Scientist: The target is the molybdopterin synthase sulfur carrier subunit from Anaerolineae: MKIKVTLYYHLKEKAGTGSLEIDVPEKATIKDLKGMLEARFPALRTHLDNIMILMDKKIVLDEDVLKENAEVAFLTPVGGG

The starting nanobody, numbered sequentially along its chain, is: EVQLQASGGGFVQPGGSLRLSCAASGATSSIYAMGWFRQAPGKEREFVSAIKLYGGESHYYADSVKGRFTISRDNSKNTVYLQMNSLRAEDTATYYCAWRDVFGSPDEYDYWGQGTQVTVSS

Backbone model:
């Protein structure tokens, strides 16, 4: 199933793109998507931990299941954390 | 269950400031993050800002508001604030406070409080 991914700020720089589409297995989770992105863009390794993620404009966690054609945004914090 | 109360909206001229408040009550010990989304007439709801509370505090902003809006938390209260400066006509929207639990799925919880209207117009 297809997922639209948006990468913010330094994640965009490290991946070389701010947006992409990626095919994931059915019932894949946010955690699975992170692993696939890190495999495709090795420069993202360790940079997707402990950041806030939105799926279809809702705050989501690693265990949440992806939906077909979901829009997933990987945000980066400003200060703190 | 967490209950959210958003307040602080109003009418303001371009360049003006407003401060929104979102107070959380109920089973608040499990909140992962609280944030703000907005929806203007004829547009889809969009992310504005959030503060992650669980596992160390961190702050997040949409590109369109970064540098103009500041999200903060009162450590003695379950309340987050959105200080909105340098307001523009495009900031006109209903602003919704939202939350995410450390448990459950996004489909199992009401992640939205009541909206508060912000109108920026001369």
């Amino acid at each position: 199933m297809k997922i639209k991914v948006t990468l913010y700020y330094h994640l965009k720089e490290k991946a070389g793109t701010g947006s992409l589409e990626i095919d994931v297995p059915e019932k894949a989770t946010i955690k699975d998507l992170k692993g696939m992105l890190e495999a495709r863009f090795p420069a993202l390794r360790t940079h997707l931990d402990n950041i806030m993620i939105l799926m279809d404009k809702k705050i989501v966690l690693d265990e949440d299941v992806l939906k077909e054609n979901a829009e997933v945004a990987f945000l980066t914090p400003v200060g703190g954390g | 269950e967490v209950q959210l109360q958003a307040s602080g909206g109003g009418f303001v001229q371009p360049g003006g400031s407003l401060r929104l408040s979102c107070a959380a009550s109920g089973a608040t010990s499990s909140i992962y993050a609280m944030g703000w989304f907005r929806q203007a007439p004829g547009k889809e709801r969009e992310f504005v800002s959030a503060i992650k509370l669980y596992g160390g505090e961190s702050h997040y902003y949409a590109d369109s508001v970064k540098g103009r809006f500041t999200i903060s938390r009162d450590n003695s209260k379950n309340t987050v604030y959105l200080q909105m400066n340098s307001l523009r006509a495009e900031d006109t929207a209903t602003y919704y406070c939202a939350w995410r639990d450390v448990f459950g799925s996004p489909d199992e919880y009401d992640y939205w409080g009541q909206g508060t209207q912000v109108t920026v117009s001369s």

Colleague: The structures are computed, so every effect on binding is a prediction rather than a measurement.

Scientist: What happens with the binder mutations Y32I and A33L in CDR1, plus S58Q in CDR2?

Colleague: That variant is predicted to bind far worse. In the parent sequence, Y32 and A33 both rest on the target's I59, with Y32 also reaching L61, while S58 only grazes target P77. The variant cannot be placed reliably. Reshaping the pair over I59 may spoil a close hydrophobic fit, but no single mutation can be blamed.

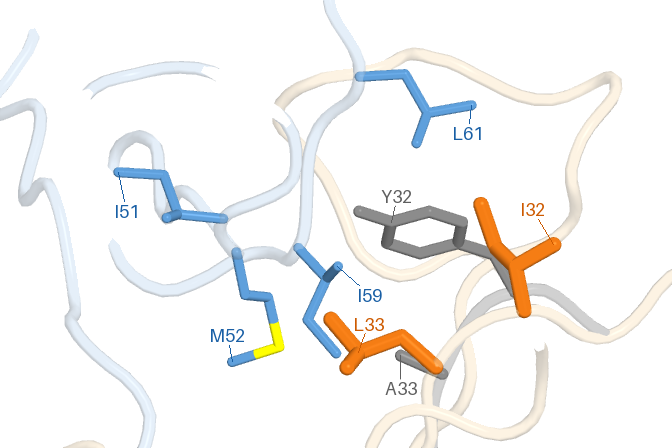
Y32I and A33L near target I51, M52, I59 and L61, with old side chains gray, new ones orange and target residues blue. Each close-up shows one of several predicted models, with close polar atoms joined by dashes; a bond that most other predictions lack is treated as absent in the text.

Scientist: How about Y32S with A50Y in CDR2 and D101L in CDR3?

Colleague: Predicted binding is again much worse, with no dependable pose. Serine gives up the ring that covers target I59 and L61, and tyrosine adds bulk where A50 meets target M52. Either could matter, as could replacing D101, though it hardly reaches target L61.

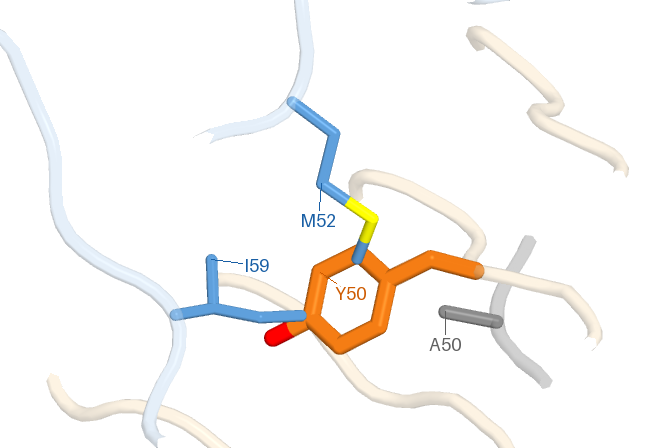
A50Y beside target M52 and I59.

Scientist: And A33S and A50N, with D107E in CDR3?

Colleague: Together they are predicted to destabilize the complex severely. The alanines lie against target I59 and M52, nonpolar side chains that may suit polar replacements poorly. D107 forms salt bridges with target K58 and K67. Glutamate keeps that charge, but the variant's position is too uncertain to say whether the bridges survive.

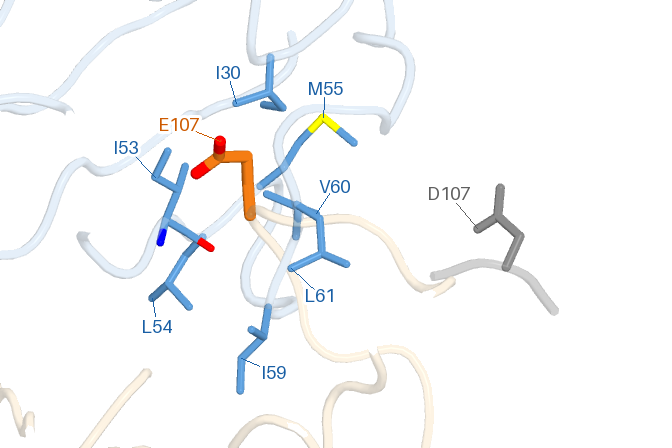
D107E, shown with target residues including M55, I59, V60 and L61.

Scientist: What does F103G in CDR3 do alone?

Colleague: It is predicted to bind far worse, so we keep the starting sequence. F103 has no consistent contact with the target and the variant has no reliable pose, so contacts don't explain the loss.

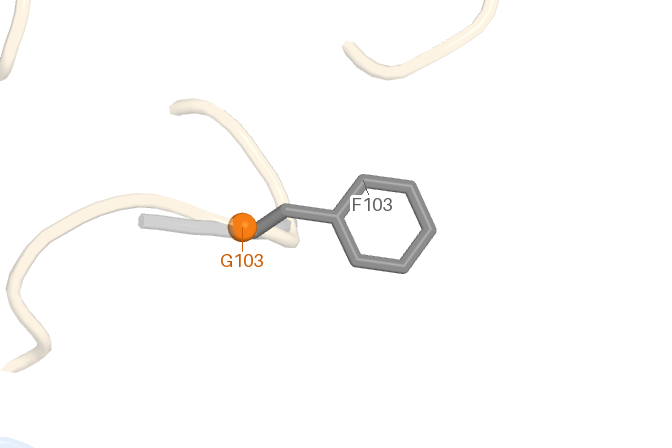
F103G, with no target residue near enough to draw.

Scientist: Suppose F103G comes with Y54G in CDR2 and P106L in CDR3.

Colleague: This combination is predicted to bind better and becomes the parent sequence. Positions 54 and 103 make no lasting contact before or after. P106 sits against target K58, V60 and D64, and leucine retains K58 and V60, plausibly suiting valine and the hydrocarbon stem of lysine. Elsewhere, binder K52 gains packing against target N50, I51 and M52. The credit can't be divided, but the effect of F103G evidently depends on the surrounding sequence.

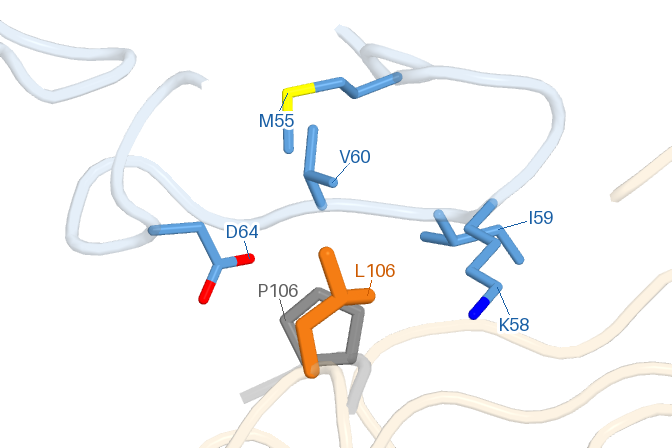
P106L near target K58, V60 and D64.

Scientist: From that parent sequence, what does A33M do?

Colleague: It is predicted to destabilize the complex greatly, leaving no trustworthy pose. Alanine's methyl group fits against target I59. Methionine is also nonpolar but much longer, which suggests that space is limited here.

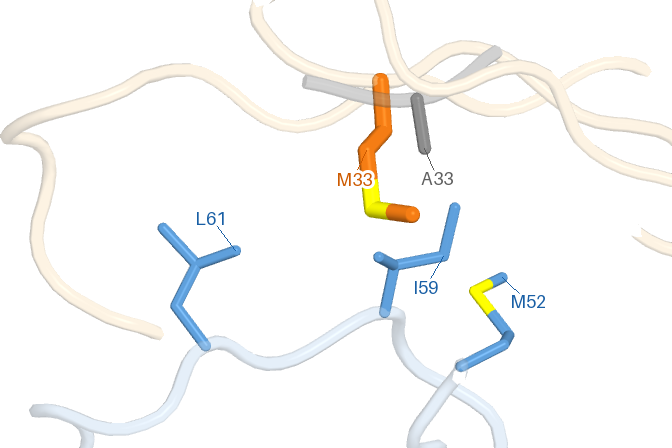
A33M beside target M52, I59 and L61.

Scientist: What about H59Q in CDR2, with R100Y and Y111L in CDR3?

Colleague: Much worse binding is predicted. In the parent sequence, R100 forms a salt bridge with target D64, hydrogen-bonds to the backbone of target I59, and lies across I59 and L61. Binder H59 makes a backbone-to-backbone hydrogen bond with target V78, and Y111 leans on target K58. Losing arginine is a plausible cause, but the mutations come together and their new contacts are unresolved.

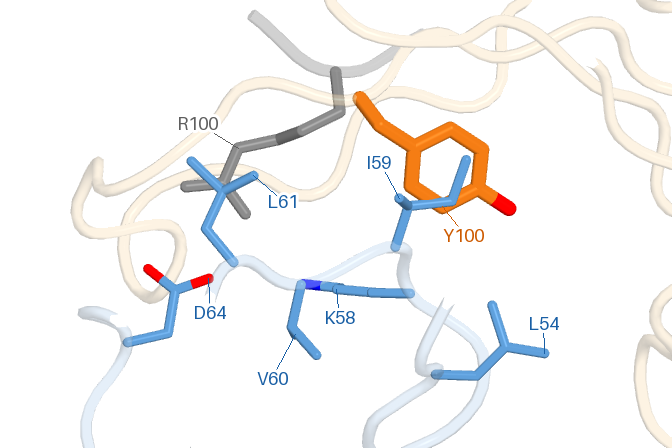
R100Y near target I59, L61 and D64.

Scientist: And R100Q by itself?

Colleague: That is also predicted to bind far worse, and the binder finds no clear placement. Glutamine can donate hydrogen bonds, but it is shorter and neutral. The site probably needs arginine's charge for target D64, along with its reach across I59 and L61.

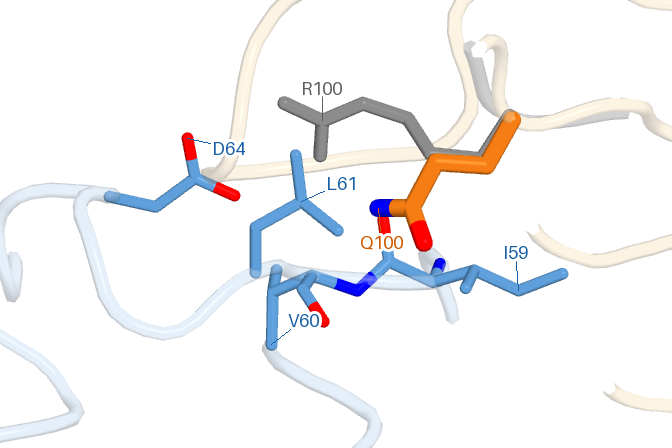
R100Q with target I59, V60, L61 and D64.

Scientist: What comes of A50I, E57L and S58Q, all in CDR2?

Colleague: Predicted binding is about the same, though the pose changes. Position 50 moves from target M52 to I59, and position 57 loses its faint touch on target G81. Where S58 skims target P77, Q58 lies against target L61 and D62, hydrogen-bonding to D62's side chain and backbone. A larger residue at 50 is therefore possible in another arrangement, but the parent sequence stays.

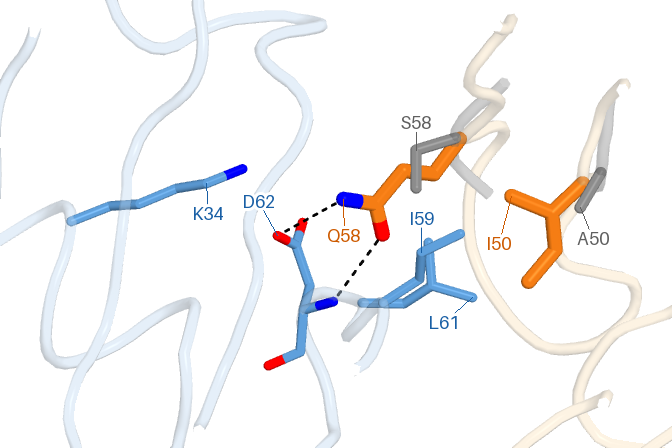
S58Q and A50I with target K34, I59, L61 and D62.

Scientist: How does Y111Q fare?

Colleague: It leaves predicted stability essentially unchanged and isn't kept. Glutamine loses the ring's contact with target K58, and binder R100 loses its hydrogen bond to the backbone of target I59. Neither interaction seems essential here.

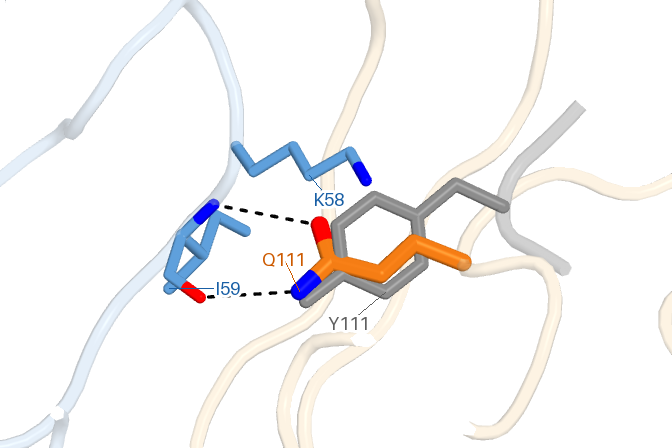
Y111Q near target K58 and I59.

Scientist: What if Y111Q is joined by G55N in CDR2 and V102L in CDR3?

Colleague: The variant is predicted to bind about as well as the parent sequence, which we retain. N55 preserves glycine's hydrogen bond to target N50, understandably, since it uses the binder's backbone. V102 brushes target L61, and L102 brushes both L61 and E63. Q111 again lets go of target K58, while the binder's framework F37 picks up target I59.

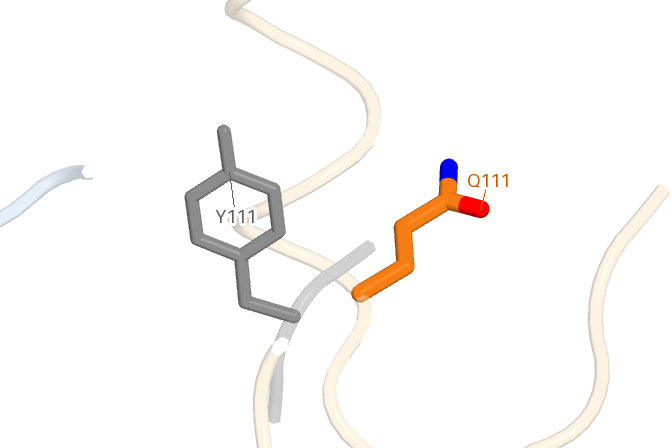
Y111Q, with no target residue within drawing range.

Scientist: What about D110L in CDR3?

Colleague: This mutation is predicted to stabilize the complex, and it is carried forward. Aspartate has no persistent target contact, whereas leucine settles against target K58. Binder F37 also gains contact with target I59, and binder S58 with target P77. An acid might seem the natural partner for lysine, but leucine probably makes use of its long nonpolar stem.

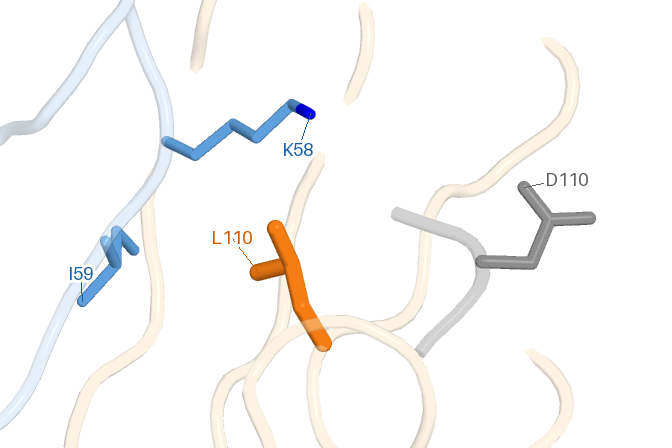
D110L beside target K58 and I59.

Scientist: And D101S, D107S and Y109G together in CDR3?

Colleague: Better binding is predicted, so all three enter the parent sequence. Position 101 only grazes target L61 either way, and 107 and 109 have no regular contacts before or after; D107's original salt bridges are already absent. Binder S58 even loses its packing on target P77. The contacts don't account for this gain.

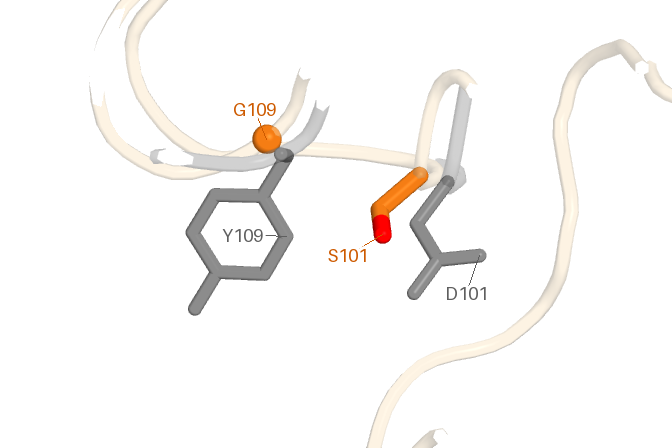
D101S and Y109G, with no target residue close enough to show.

Scientist: What do G55R in CDR2 and R100F and S105T in CDR3 do?

Colleague: They are predicted to destabilize the complex sharply, and no reliable pose emerges. In the parent sequence, G55's backbone bonds to target N50, and S105 just reaches target D64. Phenylalanine cannot replace R100's salt bridge to D64, which fits the earlier losses at 100, though the other mutations may contribute.

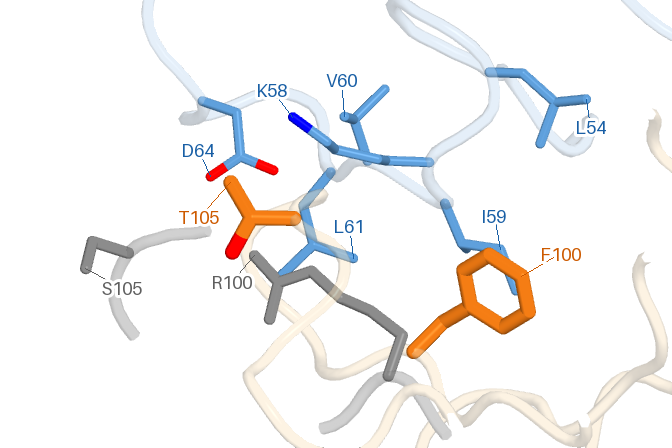
R100F and S105T near target I59, L61 and D64.

Scientist: How about A50P, K52R and G54R in CDR2?

Colleague: This variant is predicted to bind much worse. A50 rests on target M52, while binder K52 hydrogen-bonds to target N50 and lies along N50, I51 and M52. G54 lightly touches that same N50. Proline may distort the backbone, or the arginines may crowd this patch, but the variant's placement is too doubtful to tell.

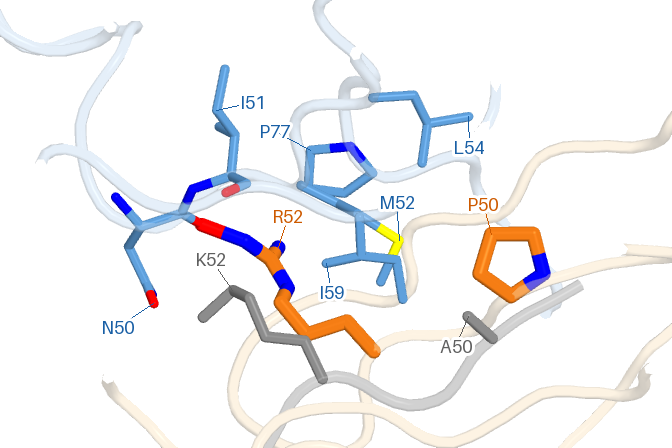
K52R and A50P near target N50, I51 and M52.

Scientist: What does R100Y do alone?

Colleague: Far worse binding is predicted, with no settled pose. A ring could in principle cover target I59 and L61 as arginine does, but it offers target D64 no positive charge. This time the loss belongs to position 100 alone.

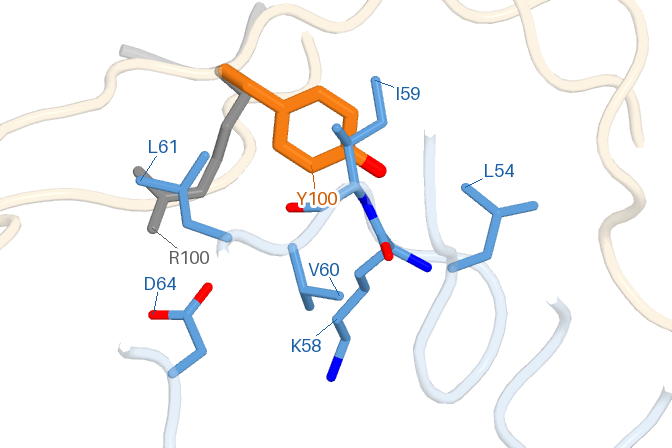
R100Y shown with target K58, I59, L61 and D64.

Scientist: And S105N?

Colleague: It makes no appreciable difference to predicted binding and isn't adopted. Serine and asparagine both only skim target D64. Binder S58 regains its packing on target P77, without evident benefit.

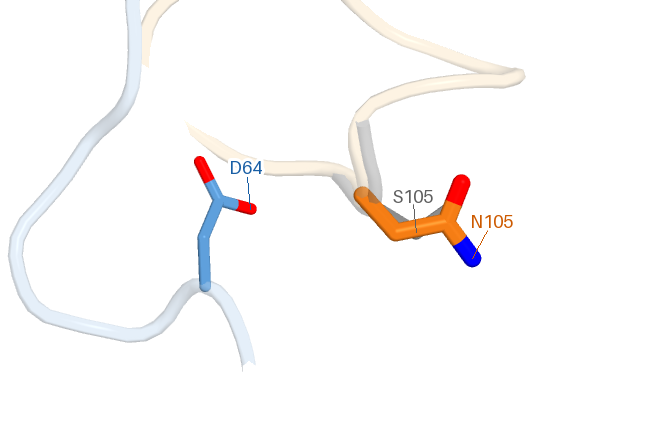
S105N beside target D64.

Scientist: Which design comes out best overall?

Colleague: The one carrying Y54G, D101S, F103G, P106L, D107S, Y109G and D110L. It is predicted to bind far better than the starting nanobody, with a confidently modeled interface.

Its sequence is: EVQLQASGGGFVQPGGSLRLSCAASGATSSIYAMGWFRQAPGKEREFVSAIKLGGGESHYYADSVKGRFTISRDNSKNTVYLQMNSLRAEDTATYYCAWRSVGGSLSEGLYWGQGTQVTVSS

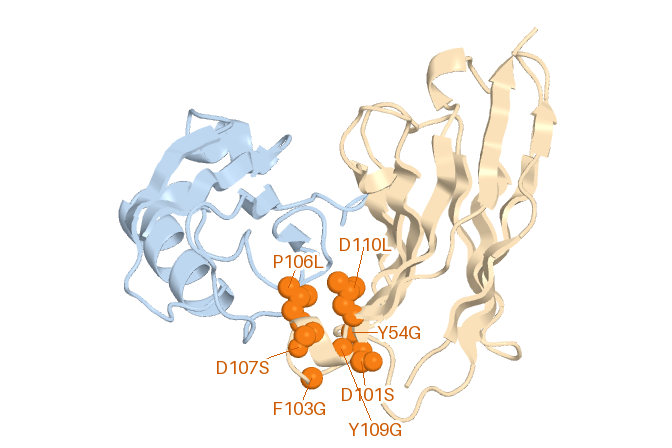
The whole final complex, with the target pale blue, the binder pale orange and side chains that differ from the start as orange spheres.

Scientist: So what does this target want from a binder?

Colleague: The predictions favor close coverage of the target's I59 and L61, supplied by binder Y32, a small A33, and R100, which also pairs with target D64. Single mutations support alanine at 33 and arginine at 100; the case for Y32 rests on combined changes. Around target K58 and V60, they favor nonpolar packing from leucine at 110 and, less certainly, at 106.

In CDR2, A50 and K52 meet the target's N50 to M52 stretch, while positions 55 and 59 provide backbone hydrogen bonds. The framework contributes too, although no variant tests it. Its aromatic F37, F47, Y60 and Y61 cover a largely hydrophobic surface including target M52, L54, L75 and V78. Binder D63 and K66 hydrogen-bond to target Y9, and binder R45 to the backbone of target K57.

Binder positions 105 and 111 tolerate asparagine and glutamine, respectively. The predictions argue against neutral or aromatic replacements for R100, extra bulk at 33, and F103G on its own. They also suggest caution with tyrosine, asparagine or proline at 50, though each appears only alongside other mutations.